# Side-chain replacements in a minibinder against a UPF0302 domain

The target is a UPF0302 domain-containing protein from Aerococcaceae: MASNENKRQFIEWIMKNFKHVHPTVNFLMKYLASHPELLDRIEFSDASKYAPNGLFISYQENPMNPFVYYKGPHKYTDSNQAFHDIRLNQLRDDITYYIELDIPNYYQEVFSFDIYKNNPYIPAEDHQLDQLDHYLSQLSSQTKLKDLEQQFDQAIERSSFEEAEVLLKQIHAIRGELS

The starting minibinder has 76 residues: SPRERARRAKRRLIYFFIEEGIRESSEVDPEIREDAAEFGFGERDLEEALAAARELGPRFRVDFRRDRFVPRDEAR

Co-folded model of the target and the binder:
């Protein structure tokens, strides 16, 4: 679990640098920062919709959905209703809220404050990004291949044939994966 | 949702930059930059992903299949 002090400092930073279009969200952030029992049960993460209790909060100008609370299969966009529900359950120690913020440089900020946690509820299989994932995997393999081919050429140049043989096996393995 | 897809795509780009050791704009090949634009990544998205990779790279590696960041000093 990330440090409560780090979480509190991040929330203070959010309140200082951003204003939410729903005043209740600003109150919610202040409420979280002042309640250690709730700081223990929030995590800043991704894909909040898959968590049993997820919060998506956008600080963008004119967002389509500036606030979403995911509670099981239910989705609430009324921040007053969500804040009320959170207050009613604040003493429960079996609830963790996975908060996803839509702000500039989100990852840089949450990692800089050392508060990011992976969301354990992201489905194990997700095909929505297959084309991008395939492309990035191909680029990674091509980069490794180029590096190995350079090392192989250097090994041949040095007459280090034992090293060259090891490299050739690695090259063949990657070429098989690419095709 | 298009919003969710875009956010996940940016995270995958960050994973790629961490894995490849890419940290500065000058390290991004023009071909990769052009292809990223076809996936909907603008220059701001690239700059944010590079900044994240600079912050995360010393401390984390990535697991593409599990969609997560993995601390580098963690034993498997």
């Amino acid at each position: 679990m990330a440090s409560n002090e780090n979480k509190r400092q991040f929330i203070e930073w959010i309140m200082k640098n951003f204003k939410h279009v729903h005043p209740t969200v600003n109150f919610l952030m202040k409420y979280l920062a002042s309640h250690p029992e709730l700081l223990d049960r929030i995590e800043f993460s991704d894909a909040s919709k898959y968590a049993p209790n997820g919060l998506f909060i956008s600080y963008q100008e004119n967002p389509m959905n500036p606030f979403v609370y995911y509670k099981g299969p239910h989705k609430y966009t009324d921040s007053n209703q969500a804040f009320h529900d959170i207050r009613l359950n604040q003493l429960r120690d079996d609830i963790t809220y996975y908060i996803e913020l839509d702000i500039p440089n989100y990852y840089q900020e949450v990692f800089s404050f050392d508060i990011y946690k992976n969301n354990p509820y992201i489905p194990a299989e997700d095909h929505q990004l297959d084309q991008l994932d395939h492309y990035l995997s191909q680029l990674s393999s091509q980069t490794k291949l180029k590096d190995l081919e350079q090392q192989f050429d250097q090994a041949i140049e040095r007459s280090s044939f034992e090293e060259a043989e090891v490299l050739l096996k690695q090259i063949h393995a990657i070429r098989g994966e690419l095709s | 949702s298009p919003r969710e897809r875009a956010r996940r795509a940016k995270r995958r780009l960050i994973y790629f930059f961490i894995e490849e050791g890419i940290r500065e704009s000058s390290e991004v090949d023009p071909e990769i930059r052009e292809d990223a634009a076809e996936f909907g990544f603008g220059e701001r998205d690239l700059e944010e992903a590079l900044a994240a990779a600079r912050e995360l790279g010393p401390r984390f590696r990535v697991d593409f299949r599990r969609d997560r960041f993995v601390p580098r000093d963690e034993a498997r």

The site includes an acidic patch (target Asp46, Glu100 and Asp102), an aromatic patch (Tyr107, Phe111 and Tyr116), and a helix bearing Leu132, Tyr135, Leu136 and Leu139. All structures and binding outcomes here are computed, not measured. Each design alters the template, meaning the best binder so far, and is compared with it.

## Design 1: Arg3Lys, Glu4Leu, Arg12Gln

In the binder's first helix, Arg3 lies against target Phe56, Glu4 pairs with target Lys49, and Arg12 touches target Leu132 while pairing with Asp133. Given these replacements, the variant is expected to fall far short of the template in binding. No reliable complex emerges. Removing charges needed for salt bridges may contribute, but the three effects cannot be separated.

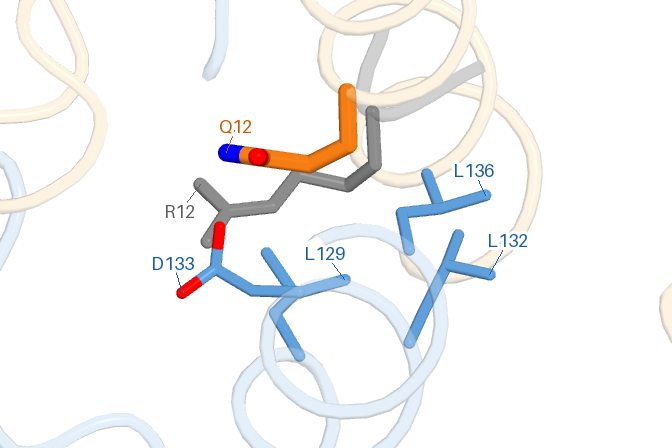
Arg12Gln near target Leu132 and Asp133, with the old side chain gray, the new one orange and target residues blue. These views use one predicted model apiece and draw its polar contacts as dashes; the text goes by what most predictions agree on, which may be fewer bonds.

## Design 2: Phe60Pro

Binder Phe60, in the first strand, rests on target Phe111. The model indicates severely impaired binding and cannot place the variant with confidence. Proline removes the aromatic ring and the backbone NH, so both the contact and the strand probably suffer.

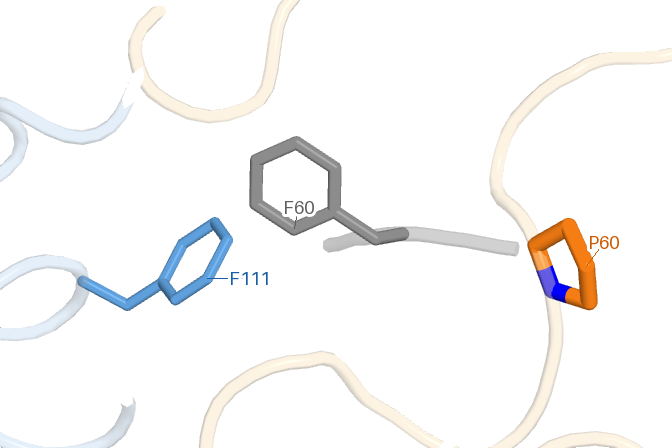
Phe60Pro beside target Phe111, with the variant laid onto the template's pose.

## Design 3: Glu55Asp, Arg65Leu

Glu55, in the binder's third helix, contacts target Phe111 and Ser112, while loop residue Arg65 grazes target Ala124. The variant shows a predicted affinity loss. Asp55 trades its contacts for a hydrogen bond to target Gln108, and Leu65 remains peripheral. Shorter reach at position 55 may matter, though contacts along the first helix also rearrange.

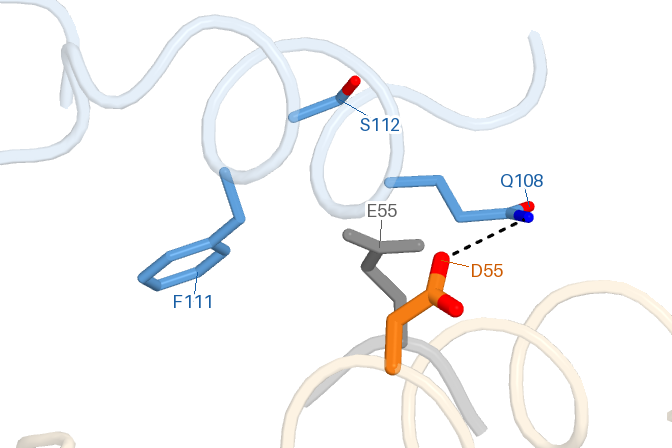
Glu55Asp with target Gln108, Phe111 and Ser112.

## Design 4: Arg7Tyr, Arg11Tyr, Phe39Val

Binder Arg7 forms salt bridges with target Glu100 and Asp102. Arg11 pairs with target Asp46 and hydrogen-bonds to Tyr107. Phe39, in the second helix, covers target Gln131, Leu132 and Tyr135. With these replacements, binding is expected to fall far below the template's, and no dependable pose is found. Tyrosines cannot balance the acidic patch, a plausible cause, although Val39 also offers less surface.

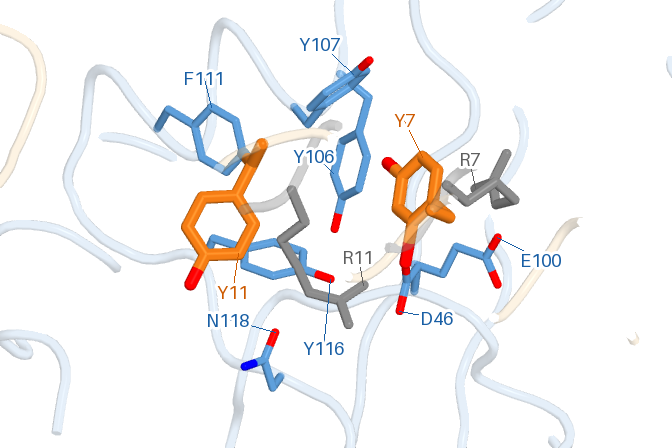
Arg7Tyr and Arg11Tyr near target Asp46, Glu100 and Tyr107.

## Design 5: Arg5Lys, Phe39Leu, Phe60Leu

Binder Arg5 only brushes target Gln128 and Leu129, while Phe39 and Phe60 lie against the target helix and Phe111, respectively. Modelled binding is greatly impaired, and the binder shifts. Lys5 pairs with target Asp126, Leu39 moves to Gln128, Leu129 and Leu132, and Leu60 scarcely reaches Phe111. The missing rings may unsettle the pose more than a new salt bridge can offset.

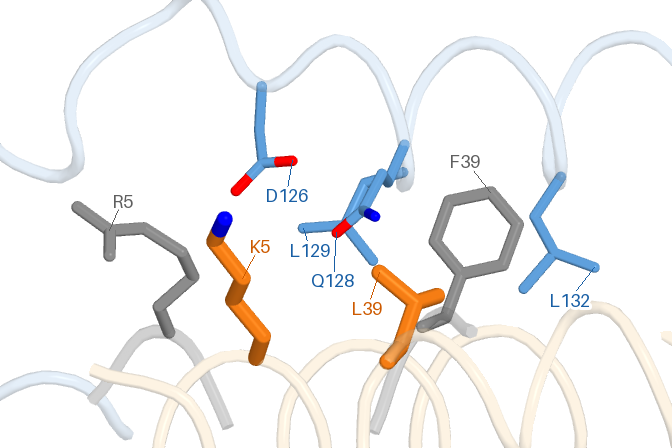
Phe39Leu and Arg5Lys near target Asp126, Gln128, Leu129 and Leu132, with the old binder laid onto the new pose.

## Design 6: Arg5Leu

Binder Arg5, with its glancing contact to target Gln128 and Leu129, is now replaced alone. The result is a predicted affinity gain. Leu5 settles against both residues, probably because a compact hydrocarbon side chain suits this partly nonpolar surface better than a flexible, charged one. This design becomes the template.

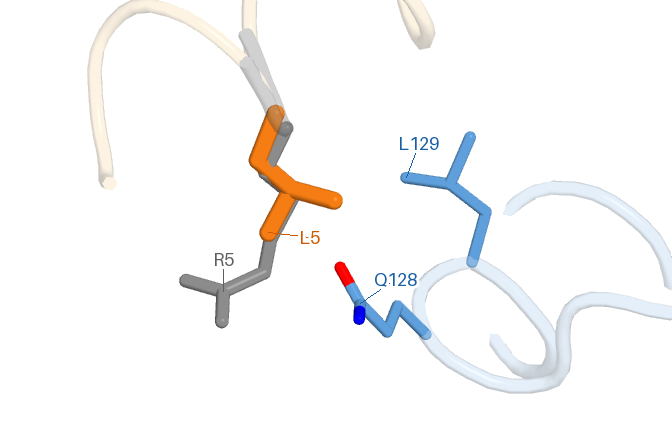
Arg5Leu with target Gln128 and Leu129.

## Design 7: Glu20Ser

Glu20, in the binder's first helix, touches and hydrogen-bonds to target Ser140. Given serine here, the variant is expected to fall short of the template in binding. Ser20 contacts target Thr143 instead, and binder Arg12 loses its packing against Leu132. Serine is apparently too short to maintain the hydrogen bond.

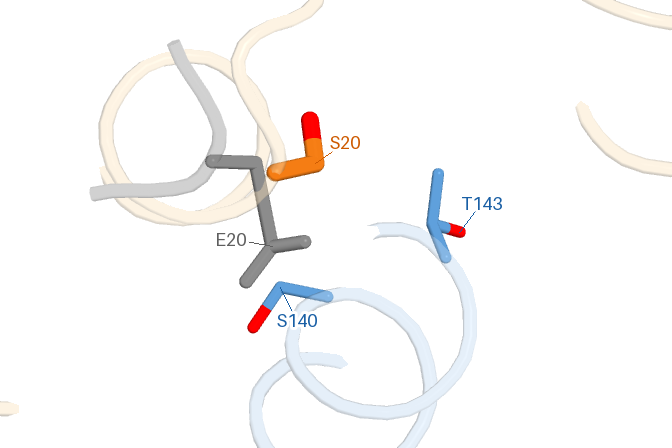
Glu20Ser with target Ser140 and Thr143.

## Design 8: Phe16Asp, Ile32Lys, Arg59Ala

Binder Phe16 lies on target Leu136 and Leu139, and Ile32 also meets Leu139. Arg59 pairs with target Asp114 and hydrogen-bonds to the Phe111 backbone. The model reports sharply impaired binding, with no trustworthy pose. Placing charges against leucines is probably costly, though losing the Arg59 interactions may contribute too.

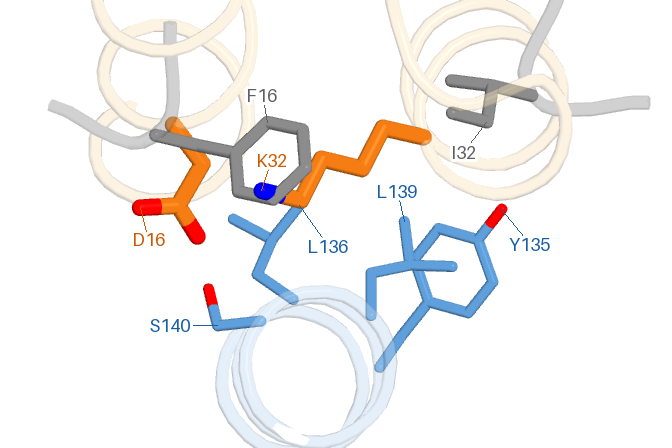
Phe16Asp and Ile32Lys near target Leu136 and Leu139, with the variant laid onto the template's pose.

## Design 9: Ala36Met, Phe60Tyr

Ala36, in the binder's second helix, has no consistent target contact, and Phe60 rests on target Phe111. Predicted affinity rises. Met36 reaches target Tyr135, while Tyr60 preserves the ring contact that proline and leucine could not sustain. Added nonpolar packing is a reasonable explanation, but neither replacement is tested alone. Both enter the template.

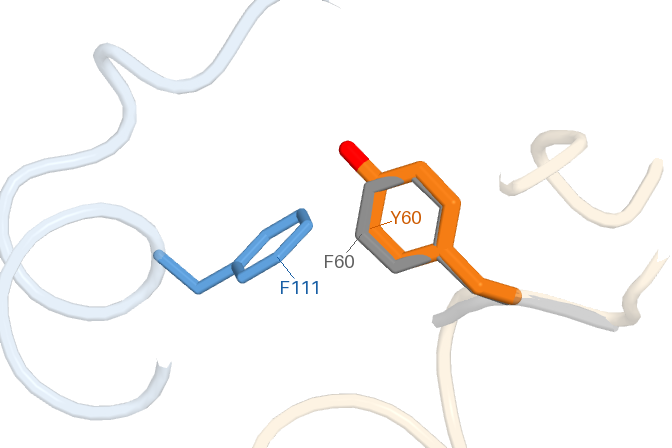
Phe60Tyr beside target Phe111.

## Design 10: Asp67Leu

Asp67, in the binder's second strand, contacts target Ile122. With leucine here, the variant is expected to bind less well than the template. Leu67 merely skims target Ile122, Pro123 and Ala124. Elsewhere, binder Arg8 and Arg12 gain polar contacts, but Arg7 loses interactions with target Glu100, Leu101 and Asp102. Those losses may explain the decline, though their link to position 67 is unclear.

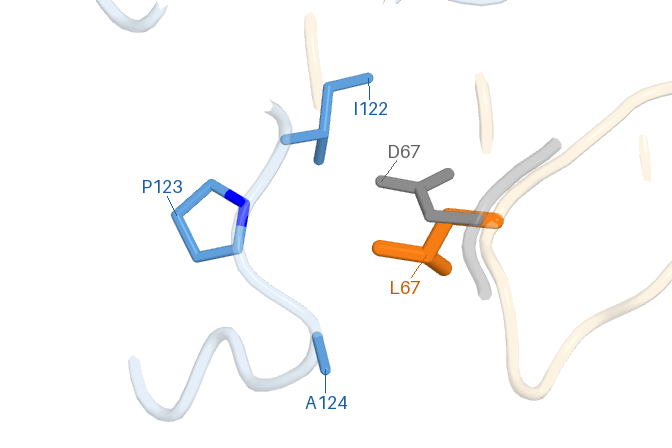
Asp67Leu near target Ile122, Pro123 and Ala124.

## Design 11: Ser1Trp, Ala9Leu, Phe39Tyr

Binder Ser1 grazes target Lys49, Ala9 lightly touches target Leu129 and Leu132, and Phe39 spans target Gln131, Leu132 and Tyr135. The model points to impaired binding. Trp1 finds no stable partner, and Tyr39 retains only Tyr135. Leu9 gains contact with Leu132 while binder Phe41 loses it, suggesting that the added bulk displaces existing packing.

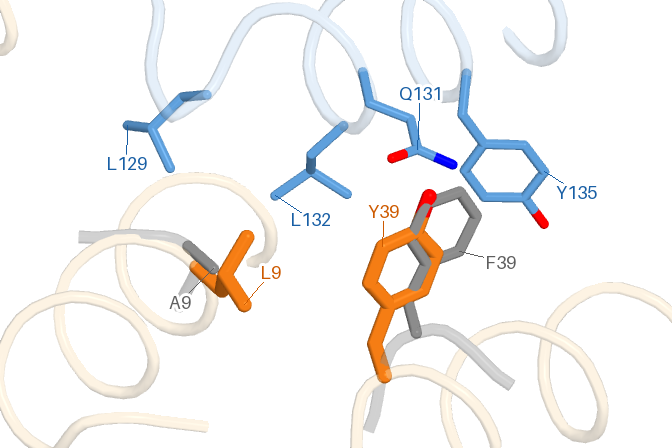
Phe39Tyr and Ala9Leu with target Leu129, Gln131, Leu132 and Tyr135.

## Design 12: Lys10Leu, Ile14Val, Phe39Gln

Binder Lys10 has no lasting target contact, Ile14 sits against target Tyr107, and Phe39 covers Gln131, Leu132 and Tyr135. This variant shows a predicted affinity gain. Leu10 stays out of contact, Val14 hardly reaches Tyr107, and Gln39 keeps only Tyr135, so local contacts do not explain the result.

Elsewhere, binder Glu4 leaves its packing against target Lys49 for Phe56 and a hydrogen bond to Tyr70. Binder Arg7 switches a salt bridge from Asp102 to Asp46, and Asp35 loses its hydrogen bond to Tyr135. The first helix may be better seated. All three replacements are carried forward.

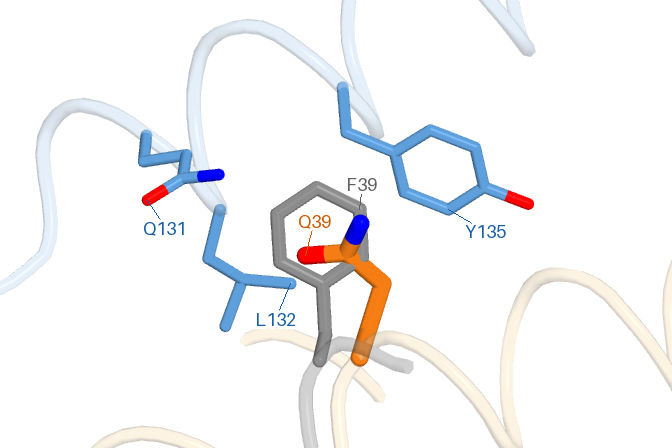
Phe39Gln with target Gln131, Leu132 and Tyr135.

## Design 13: Arg7Leu, Asp67Thr, Phe69Met

Binder Arg7 now bridges target Asp46 and Glu100 and hydrogen-bonds to the Leu101 backbone. Asp67 touches target Ile122. Phe69, in the second strand, nestles among target Tyr107, Phe111 and Tyr116. Given these replacements, binding is expected to fall far short of the template's. The pose becomes uncertain, plausibly because both the acidic and aromatic patches lose complementary partners.

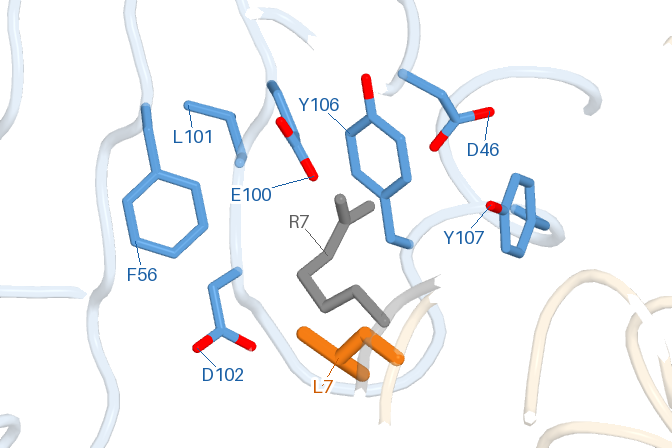
Arg7Leu near target Asp46, Glu100 and Asp102, with the variant laid onto the template's pose.

## Design 14: Arg12Tyr, Phe16Met, Glu48Asp

Binder Arg12 contacts target Leu129 and Leu132 and pairs with Asp133. Phe16 covers target Leu136, Leu139 and Ser140. Glu48, in the third helix, hydrogen-bonds to the backbone of target Asn105. Modelled binding is severely impaired, and no convincing complex forms. Losing a charge, a ring or side-chain length could each be responsible.

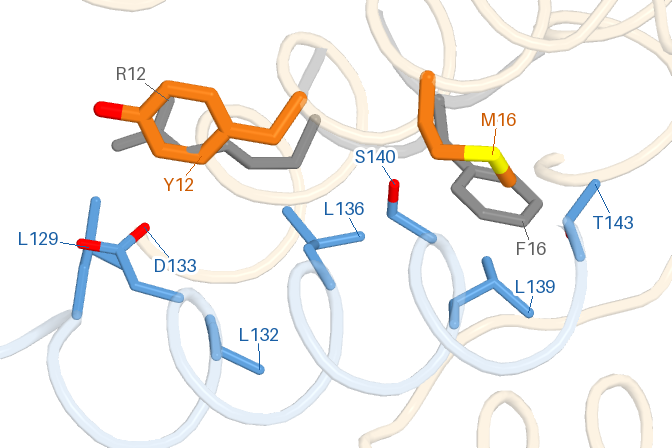
Arg12Tyr and Phe16Met near target Leu132, Asp133, Leu136 and Leu139.

## Design 15: Glu48Met

Only binder Glu48, which touches target Asn105 and bonds to its backbone, changes here. The predicted affinity loss is large. Met48 makes no persistent contact and the binder moves, taking Arg3 off target Gln60 and Glu4 off target Phe56. Methionine has similar length but no carboxylate, suggesting that the hydrogen bond helps fix the binder's orientation.

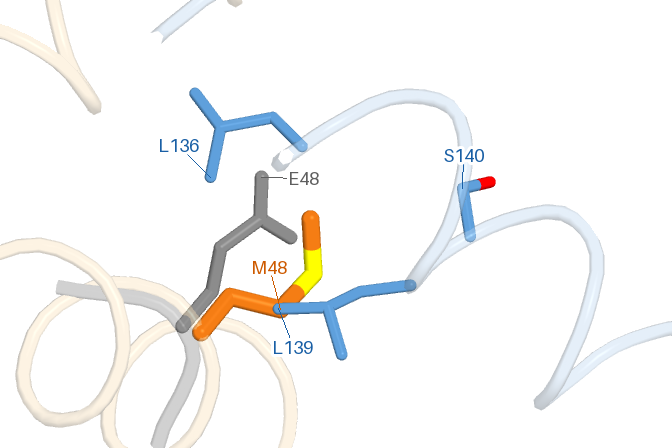
Glu48Met with target Leu136, Leu139 and Ser140, with the old binder laid onto the new pose.

## Design 16: Ala52Val, Phe69Leu

Ala52, in the binder's third helix, brushes target Tyr107 and Gln108. Phe69 occupies the aromatic patch and forms a backbone hydrogen bond with target Asn118. The variant is expected to bind far less well than the template, and its placement is unresolved. Leucine, like methionine earlier, may fill the patch poorly, although branched Val52 could also crowd the interface.

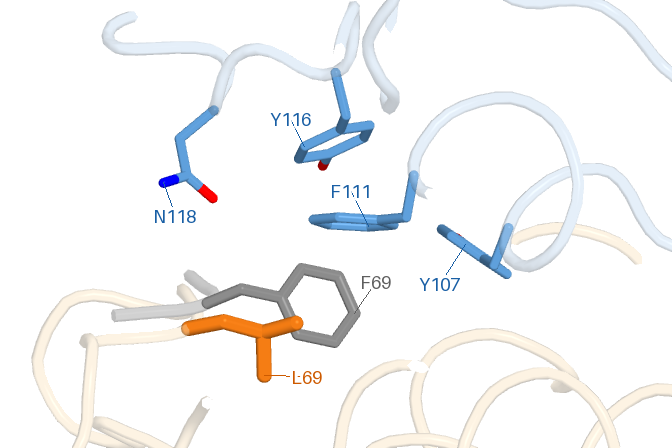
Phe69Leu among target Tyr107, Phe111, Tyr116 and Asn118, with the variant laid onto the template's pose.

## Design 17: Arg7Ile, Gln39Leu, Glu48Arg

Binder Arg7 engages the acidic patch, Gln39 lies on target Tyr135, and Glu48 bonds to the Asn105 backbone. The model returns greatly impaired binding without a reliable pose. Ile7 cannot form salt bridges, and Arg48 cannot accept a hydrogen bond as glutamate does. Both fit earlier results, though neither is isolated here.

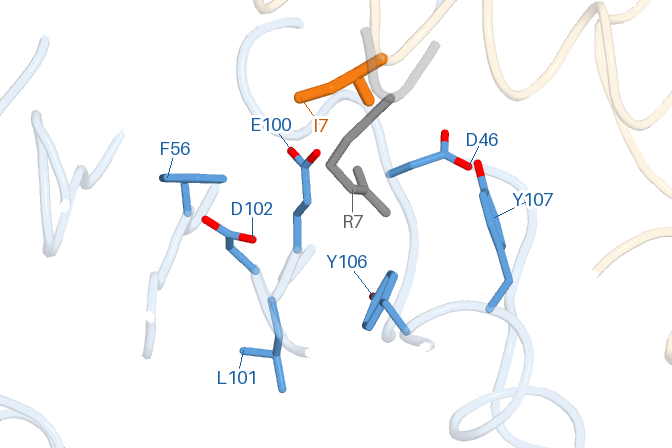
Arg7Ile near target Asp46, Glu100 and Asp102.

## Design 18: Pro2Glu

Pro2, at the start of the binder's first helix, has no regular target contact. Predicted affinity is about the same after replacement. Glu2 also stays clear of the target, which probably explains the tolerance, although binder Glu55 loses contact with target Gln108. The template is retained.

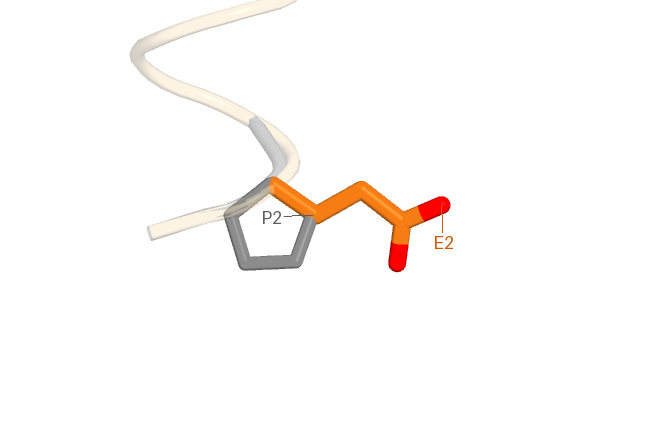
Pro2Glu, with no target residue close enough to be drawn.

## The resulting binder

The best is design 12, carrying Arg5Leu, Lys10Leu, Ile14Val, Ala36Met, Phe39Gln and Phe60Tyr: SPRELARRALRRLVYFFIEEGIRESSEVDPEIREDMAEQGFGERDLEEALAAARELGPRYRVDFRRDRFVPRDEAR

Its interface is modelled with confidence, and it is predicted to bind far better than the starting design.

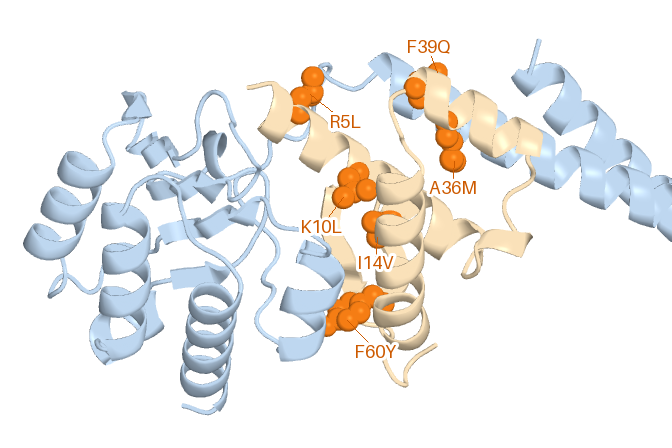
The final complex, with the target pale blue, the binder pale orange and side chains that differ from the start as orange spheres.

## What this target wants from a binder

The predictions favor positive charge facing the target's acidic residues: binder Arg7 at Asp46 and Glu100, Arg11 at Asp46, and Arg12 at Asp133. They also favor aromatic rings at binder positions 60 and 69 against the patch around target Phe111. Along the target helix and its preceding loop, they favor nonpolar packing from binder Leu5, Phe16, Ile32 and Phe41. Binder Glu20 and Glu48 supply hydrogen bonds to target Ser140 and the Asn105 backbone.

Single replacements give the clearest evidence: they support Leu5, Glu20, Glu48 and Asp67 and argue against proline at position 60. The other preferences rest on modelled contacts or combined replacements. Position 2 appears tolerant, and position 39 need not be aromatic.

The predictions discourage neutralizing the interface arginines, placing charges against the target's leucines, removing the rings at 16, 60 or 69, and giving up the glutamate hydrogen bonds. Added hydrophobic bulk appears useful only where it meets the target without disturbing existing contacts.